# Design review: a nanobody against a PEP-CTERM sorting domain-containing protein

The target is a PEP-CTERM sorting domain-containing protein from a Planctomycetaceae bacterium.

Target sequence: MLGKCIGRYWLAALTVLLTTGAIPSRADLVIGNLPGNDNNFSVIGQGFTAAMGFTMGSSSYALTDAKLVLALTDPSSNAPLLQLQNNVSGAPGTSLLTFTNPSLSAGTATYTFAPSTAFTLQSNTTYWLDLTSSNANGGPFFWLGNNPGSTPTGSGATFFGTTNGVLNSFQVDGVLVPEPSTLFIVVATAPLSGLGFWCFKRRRRAAA

Starting nanobody, numbered sequentially along the chain: EVQLVESGGGLVQAGGSLRLSCVASGIDLANHRLAWYRQPPGNERDWVATIYGRKTGYADSVKGRFTVSRDNAKNTLYLQMNSLEPEDTATYYCWDFDLPIWGQGTLVTVSS

A model of the two together, with the target as the first chain:
Amino acid sequence: MLGKCIGRYWLAALTVLLTTGAIPSRADLVIGNLPGNDNNFSVIGQGFTAAMGFTMGSSSYALTDAKLVLALTDPSSNAPLLQLQNNVSGAPGTSLLTFTNPSLSAGTATYTFAPSTAFTLQSNTTYWLDLTSSNANGGPFFWLGNNPGSTPTGSGATFFGTTNGVLNSFQVDGVLVPEPSTLFIVVATAPLSGLGFWCFKRRRRAAA
Amino acid sequence: EVQLVESGGGLVQAGGSLRLSCVASGIDLANHRLAWYRQPPGNERDWVATIYGRKTGYADSVKGRFTVSRDNAKNTLYLQMNSLEPEDTATYYCWDFDLPIWGQGTLVTVSS
């Protein structure tokens, strides 16, 4: 009784090779309207706020930064609070993250705000960039705007709306999140039919 | 040397009017983002009005009473102040966001 007979049908080892596109690409323009030059602005602080809404397309992006054009008077008291918020009934909802402020200076400049934590802008999802002041006692500052005819555009999202009718000057950048990796299944087969057939014959004869 | 020089301040009775001017020298104010601020005695500077292009914005306390404007040919920013109240007493400053610089200030005193 030889249960050690090698069958004629040796199956080749199935080797699955997983490849990931782990090399991050440069950040892409998700959506924006920079450079803006459309003589408009929103007041921020002293009860005034502004937000810009956008809807992600079919792809997700790892958020890298948001750029805003601001005009500040006193950086020691002008305290931008930039948040990414979800969309509730077509308006800014709750905060998903707060951006970290860059160094601020008096005057007009483009500022790059980094997200305080890693965040993925999900496909087919509407978000708001919401700008308020974190200093209730500070004077206002100004988020510059691009109206009319400077509707934000980009490869990652479409413009959704504003809270105050001003197309504020902004840019959202991100790195395309690859679609789930197509698993490259590399089938390495080694037909061992000779050995398998020999073992299979032995088992049958041993039964005899 | 670039300078902003305010003028037109003075003593006025409540309900009266004044027009402030801010004249720039050494630079062309066209396409600059400009503002008026005021500093009441013993207080910090408060925003009054901002102008950029055709867009203007005003603090709630002055809406409907004050008008900011500019004349690019005269290189001058204006603040028309009507229906003045004693609470409008302050030193008024012009501010240029694009330089940036402050003017030297002009005192407005509104008596009751």

All structures and binding outcomes here are a model's in silico predictions, not measurements.

## 1. K55->S

The first candidate shortens K55, a CDR2 residue that rests against the target's N40 and F41, to serine. Carrying K55->S, the modelled complex appears far less stable than the starting design, which remains the baseline.

The model finds no reliable placement for this binder. Lysine's long aliphatic stem probably supplies packing against F41 that serine is too short to provide.

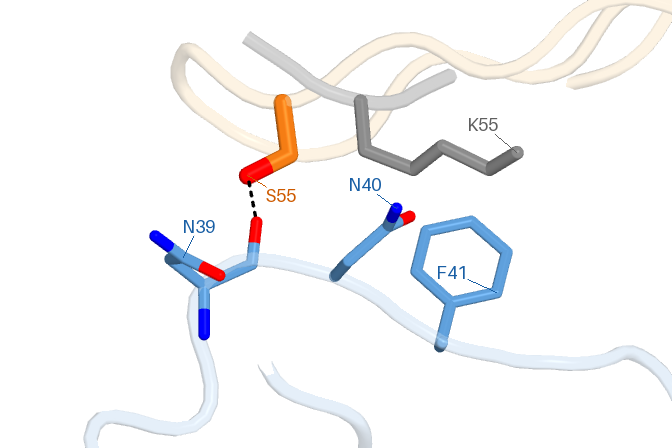
K55->S beside target residues N39, N40 and F41, with the old side chain in gray, the new one in orange and the target's residues in blue. Each close-up shows one of several predicted models, with close polar atoms joined by dashes; some don't hold up in repeat predictions, and the text doesn't count them.

## 2. P100->D

In CDR3, P100 lies against the target's loop residues A106 and G107. When it comes to replacing it with aspartate, predicted binding gets much worse, and the baseline keeps proline.

No dependable binding geometry emerges. The replacement frees a constrained backbone and brings a charge to a small, uncharged patch, and either change could be responsible.

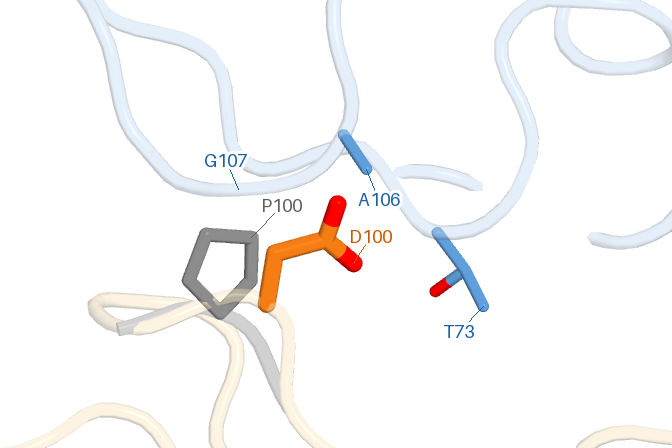
P100->D, overlaid on the baseline pose, with target residues T73, A106 and G107.

## 3. Y52->L

This candidate puts leucine in place of CDR2's Y52, which touches the target's strand residues N39 and F41. With Y52->L, the complex is expected to form more readily, and the candidate becomes the baseline.

L52 keeps both contacts and adds the target's N40. A compact, branched hydrophobic side chain seems to fit this strand better than tyrosine's long, flat ring, while still offering F41 a nonpolar partner.

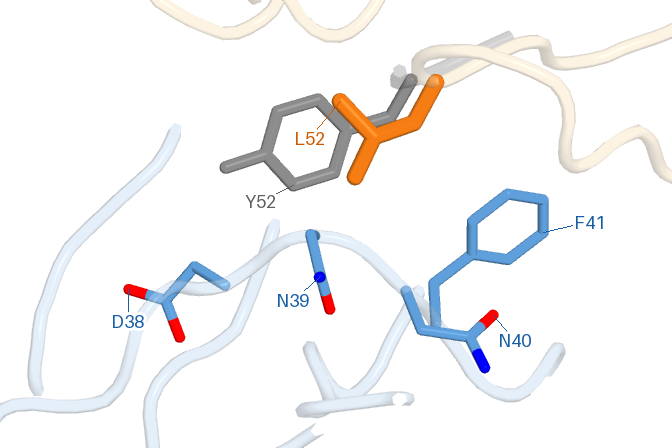
Y52->L with target residues D38, N39, N40 and F41.

## 4. W95->D

W95 in CDR3 hydrogen-bonds to the target's T73 and packs against both T73 and A106. Replacing it with aspartate yields a binder predicted to grip the target far less firmly than the baseline, so W95 stays.

The model cannot dock this candidate with confidence. Aspartate can accept hydrogen bonds, but it lacks the broad indole surface that likely covers this loop, and its charge is costly to bury.

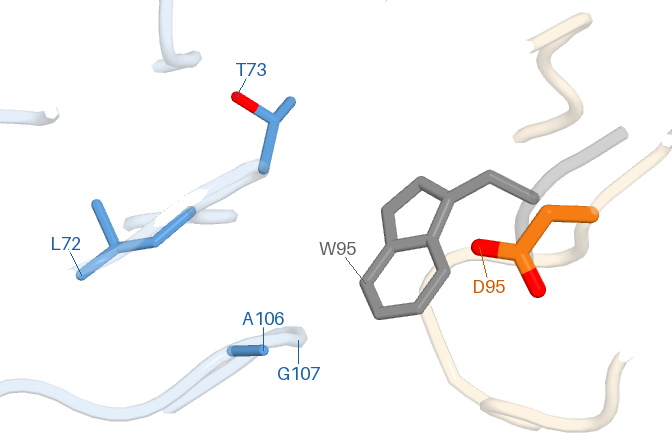
W95->D with target residues L72, T73, A106 and G107.

## 5. G53->S

G53 in CDR2 has no consistent contact with the target. Carrying serine here, the computed complex appears about as stable as the baseline, and the replacement is not kept.

S53 grazes the target's N39, and the neighboring binder residue R54 now leans on N39 too. These contacts may be too peripheral to add much.

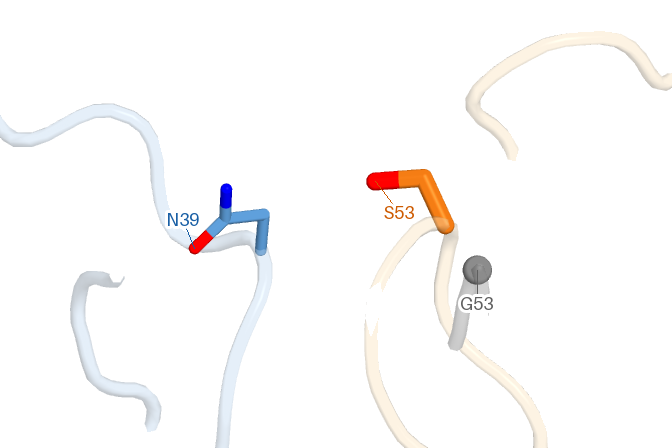
G53->S beside the target's N39.

## 6. F97->H

CDR3's F97 nestles among the target's A71, L72, T73 and F142, while its backbone hydrogen-bonds to that of the target's T108. With histidine in its place, predicted binding gets much worse, and the baseline is unchanged.

There is no trustworthy pose to inspect. Histidine keeps a flat ring but is smaller and more polar, which suggests that this largely nonpolar site needs phenylalanine's hydrophobic bulk.

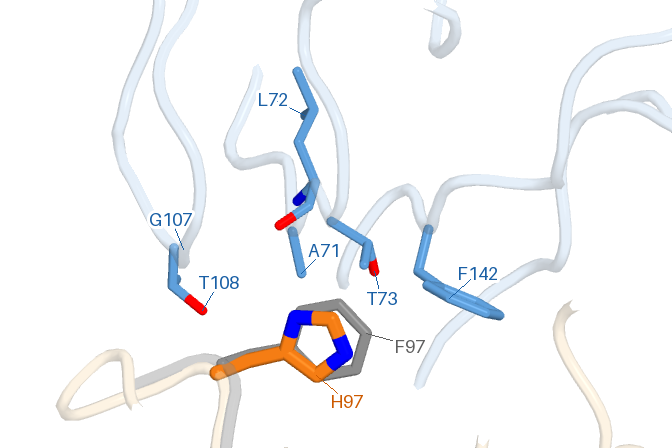
F97->H, overlaid on the baseline pose, with target residues A71, L72, T73, G107, T108 and F142.

## 7. P100->F

Here the binder's P100, which contacts A106 and G107 on the target, becomes phenylalanine. If the binder undergoes this replacement, its complex is expected to form far less readily. Proline is retained.

The model again settles on no convincing arrangement. Since a hydrophobic ring fares poorly just as aspartate does, charge alone is an unlikely explanation. Proline's compact shape or its restraint on the backbone probably matters more.

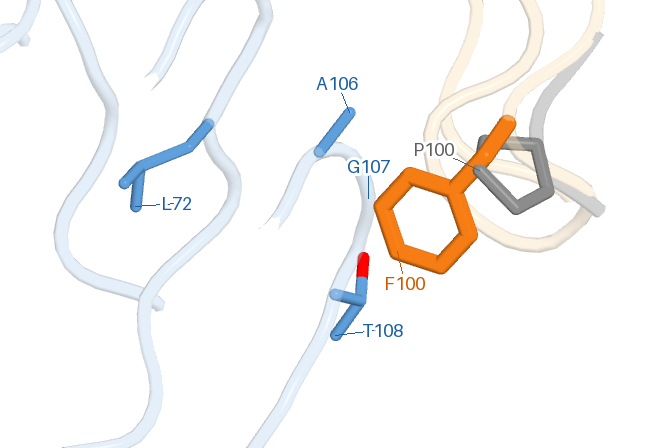
P100->F, overlaid on the baseline pose, with target residues L72, A106, G107 and T108.

## 8. R33->Y

R33 in CDR1 lies against the target's strand residues T108 and L144. R33->Y yields a binder predicted to hold the target about as firmly as the baseline, and it is not carried forward.

Y33 keeps L144, leaves T108 and reaches the target's F41, A71 and F142. Elsewhere, the binder's F97 gains contact with the target's G107, while the binder's D98 loses its hydrogen bond to T108. Gains and losses may cancel, or the cost of accommodating a bulky ring may offset its wider packing.

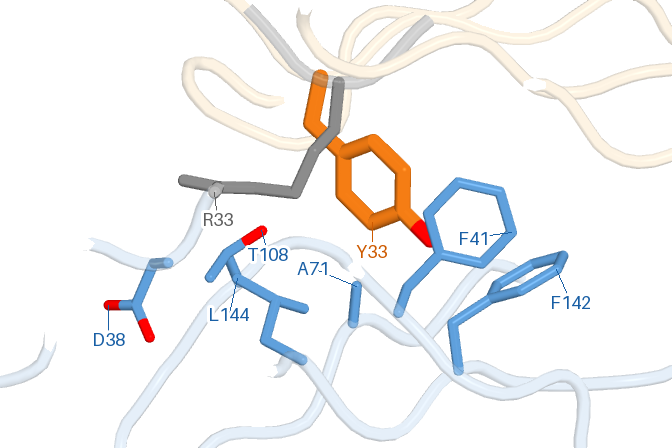
R33->Y with target residues D38, F41, A71, T108, F142 and L144.

## 9. L52->K

Lysine replaces the binder's L52, which sits along the target's N39, N40 and F41. Carrying L52->K, the modelled complex appears much less stable than the baseline, so leucine stays.

The binder shifts to a different pose, in which K52 makes no lasting contact with the target. A likely reason is that the charged amine prefers water to the close packing that leucine enjoys beside F41.

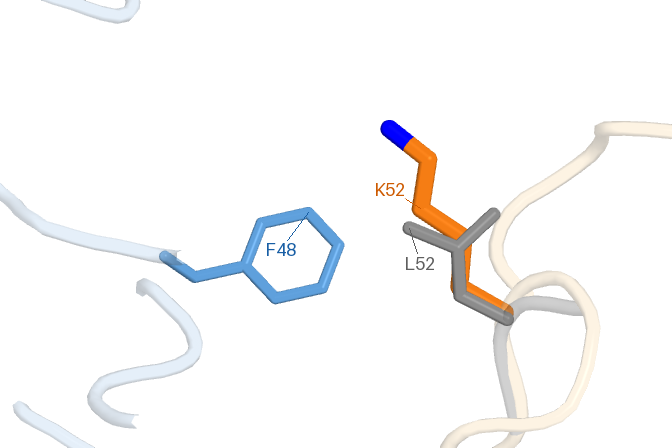
L52->K, with the baseline binder overlaid on the candidate's pose and the target's F48 drawn.

## 10. T56->V

T56 in CDR2 only brushes the target's F41, and valine exchanges its hydroxyl for a methyl group. With T56->V, predicted binding stays roughly where it was, and the baseline keeps threonine.

V56 touches F41 just as lightly, although the binder's K55 gains a hydrogen bond to the F41 backbone. Position 56 appears too marginal for this change in polarity to matter, and the added bond brings no evident benefit.

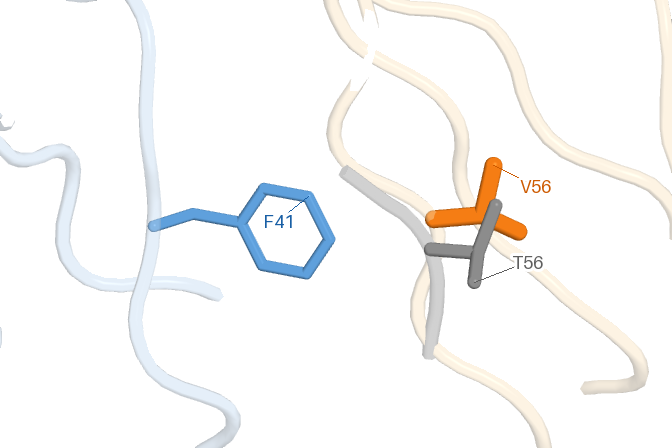
T56->V beside the target's F41.

## 11. P100->G

This candidate changes the binder's P100 to glycine, removing the ring that meets the target's A106 and G107. After P100->G, the complex is expected to form far less readily, and the baseline stands.

G100 has no persistent target contact, and two hydrogen bonds disappear: binder W95 to target T73, and binder D98 to target T108. Losses at other positions suggest that proline organizes CDR3 as a whole. That would also explain why charged, aromatic and flexible replacements all do badly here.

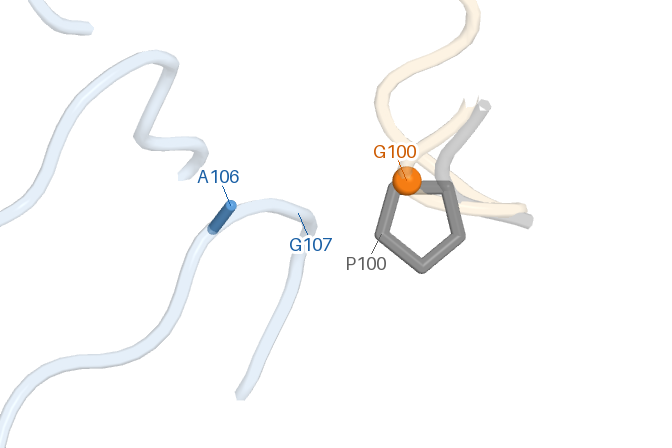
P100->G with target residues A106 and G107.

## 12. L52->R

Arginine takes the place of the binder's L52, next to N39, N40 and F41 on the target. L52->R yields a binder predicted to grip far less firmly than the baseline, and it is set aside.

No reliable pose is found. Together with the lysine result, this suggests that a long, positively charged side chain is unsuited to the position, even with the target's acidic D38 nearby.

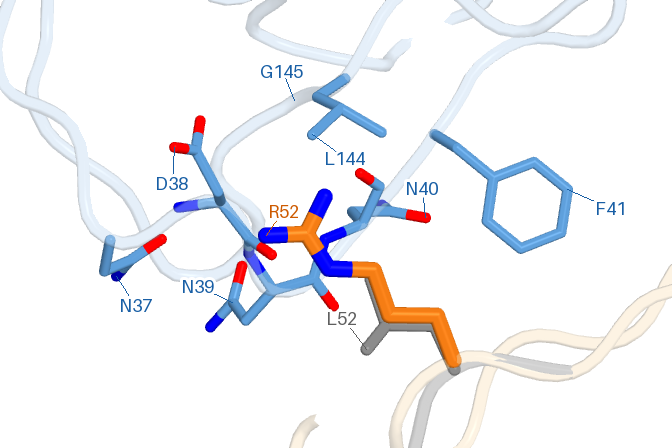
L52->R, overlaid on the baseline pose, with target residues N37 through F41, L144 and G145.

## 13. R33->Q

The binder's R33, which contacts the target's T108 and L144, becomes the shorter, neutral glutamine. Carrying R33->Q, the modelled complex appears more stable than the baseline. This candidate, which also contains Y52->L, becomes the new baseline.

Q33 makes only glancing contact with the target's F41, A71, T108, F142 and L144, and the binder's D98 loses its hydrogen bond to T108. The contacts alone therefore do not explain the gain. Removing a charge beside a mostly hydrophobic patch may help, but tyrosine is also neutral and gives no improvement, so glutamine's smaller size may matter as well.

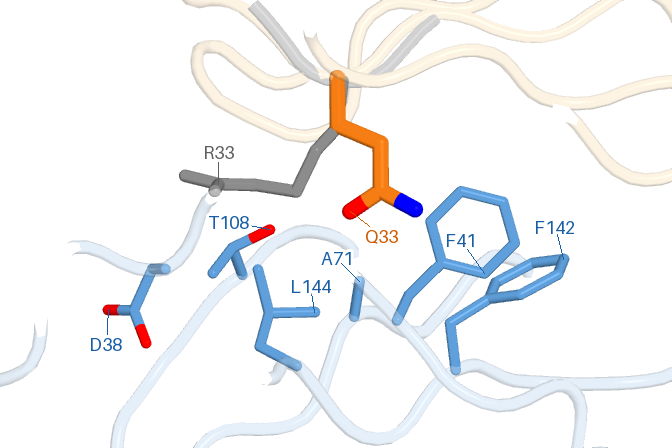
R33->Q with target residues D38, F41, A71, T108, F142 and L144.

## 14. I51->Y

I51 in CDR2 scarcely reaches the target's F41. When it becomes tyrosine, predicted binding stays about level with the baseline, and isoleucine is kept.

Y51 makes no consistent target contact. The side chain probably points away from the interface, where extra aromatic surface has nothing to engage.

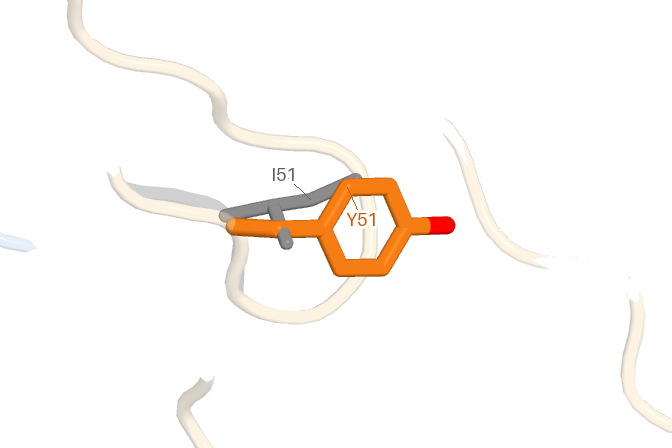
I51->Y, with no target residue close enough to be drawn.

## 15. W95->H

In the current baseline, the binder's W95 still packs against the target's T73 and A106, though without its earlier hydrogen bond. If it is replaced by histidine, the complex is expected to form less readily, so tryptophan remains.

H95 holds no steady contact with the target, likely because its single ring cannot span the same space. With aspartate also unfavorable, the size and nonpolar surface of the indole look more important than its hydrogen bonding.

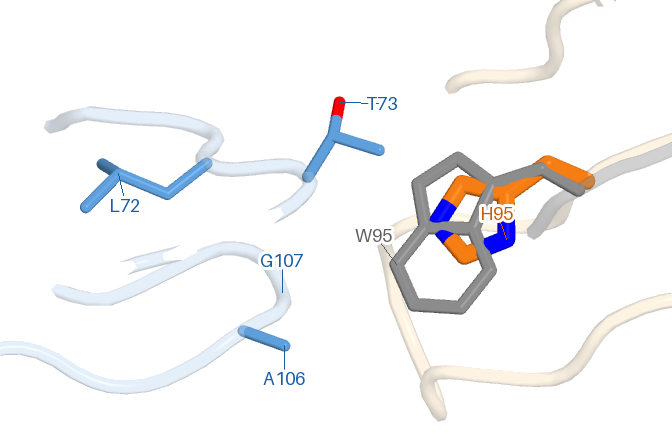
W95->H with target residues L72, T73, A106 and G107.

## 16. G57->S

G57 in CDR2 makes only faint contact with the target's F41. G57->S yields a binder predicted to hold on about as firmly as the baseline, and the replacement is not adopted.

S57 now rests against F41, and the binder's K55 gains hydrogen bonds to the target's N40 and the backbone of F41. These bonds may simply replace ones made with water, leaving little net gain.

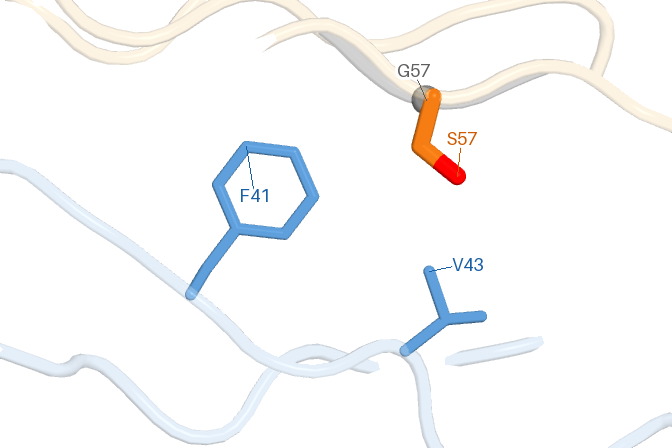
G57->S with target residues F41 and V43.

## The resulting design and what the target wants

The best design overall is candidate 13, which combines Y52->L and R33->Q. It is predicted to bind far better than the starting nanobody, and its interface is modelled with confidence.

Final sequence: EVQLVESGGGLVQAGGSLRLSCVASGIDLANHQLAWYRQPPGNERDWVATILGRKTGYADSVKGRFTVSRDNAKNTLYLQMNSLEPEDTATYYCWDFDLPIWGQGTLVTVSS

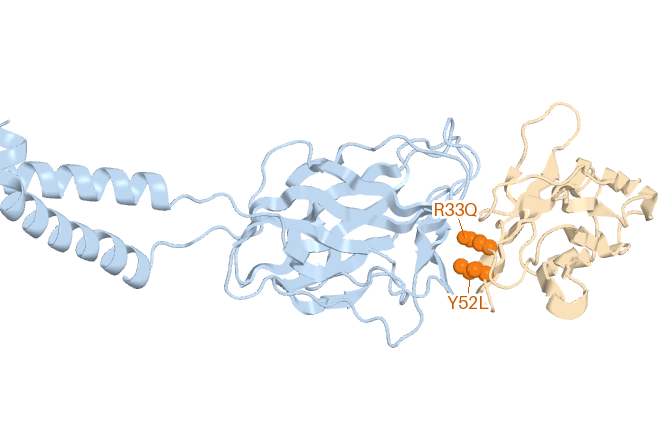
The whole final complex, with the target in pale blue, the binder in pale orange and the side chains from R33->Q and Y52->L as orange spheres.

The predictions favor a binder that covers two neighboring areas of the target. One is the strand surface around F41 and F142. There, the binder's L52 and K55 lie along the target's N40 and F41, its T50 bridges F41 and F142, and its framework residue W47 meets V43, P140 and F142. Binder position 52 does best with a compact hydrophobic side chain, 55 with lysine's reach, and 33 with a neutral residue of moderate size such as glutamine.

The other area surrounds the target's T73 and A106 and is held mainly by CDR3. Here the predictions favor a nonpolar ring at F97, whose backbone also pairs with the target's T108, a large aromatic at W95, and proline at 100. The binder's framework residues Y37 and W102 also contact T73, with Y37 forming a hydrogen bond, but like W47 and T50 they remain untested.

The predictions argue against positive charge at binder position 52, serine at 55, smaller polar residues at 95 or 97, and giving up P100. The replacements tried at 51, 53, 56 and 57 are tolerated without benefit. Extra contacts and hydrogen bonds do not by themselves improve predicted binding, which seems to depend more on matching side-chain size and polarity to the surface around the target's F41 while leaving the CDR3 anchors intact.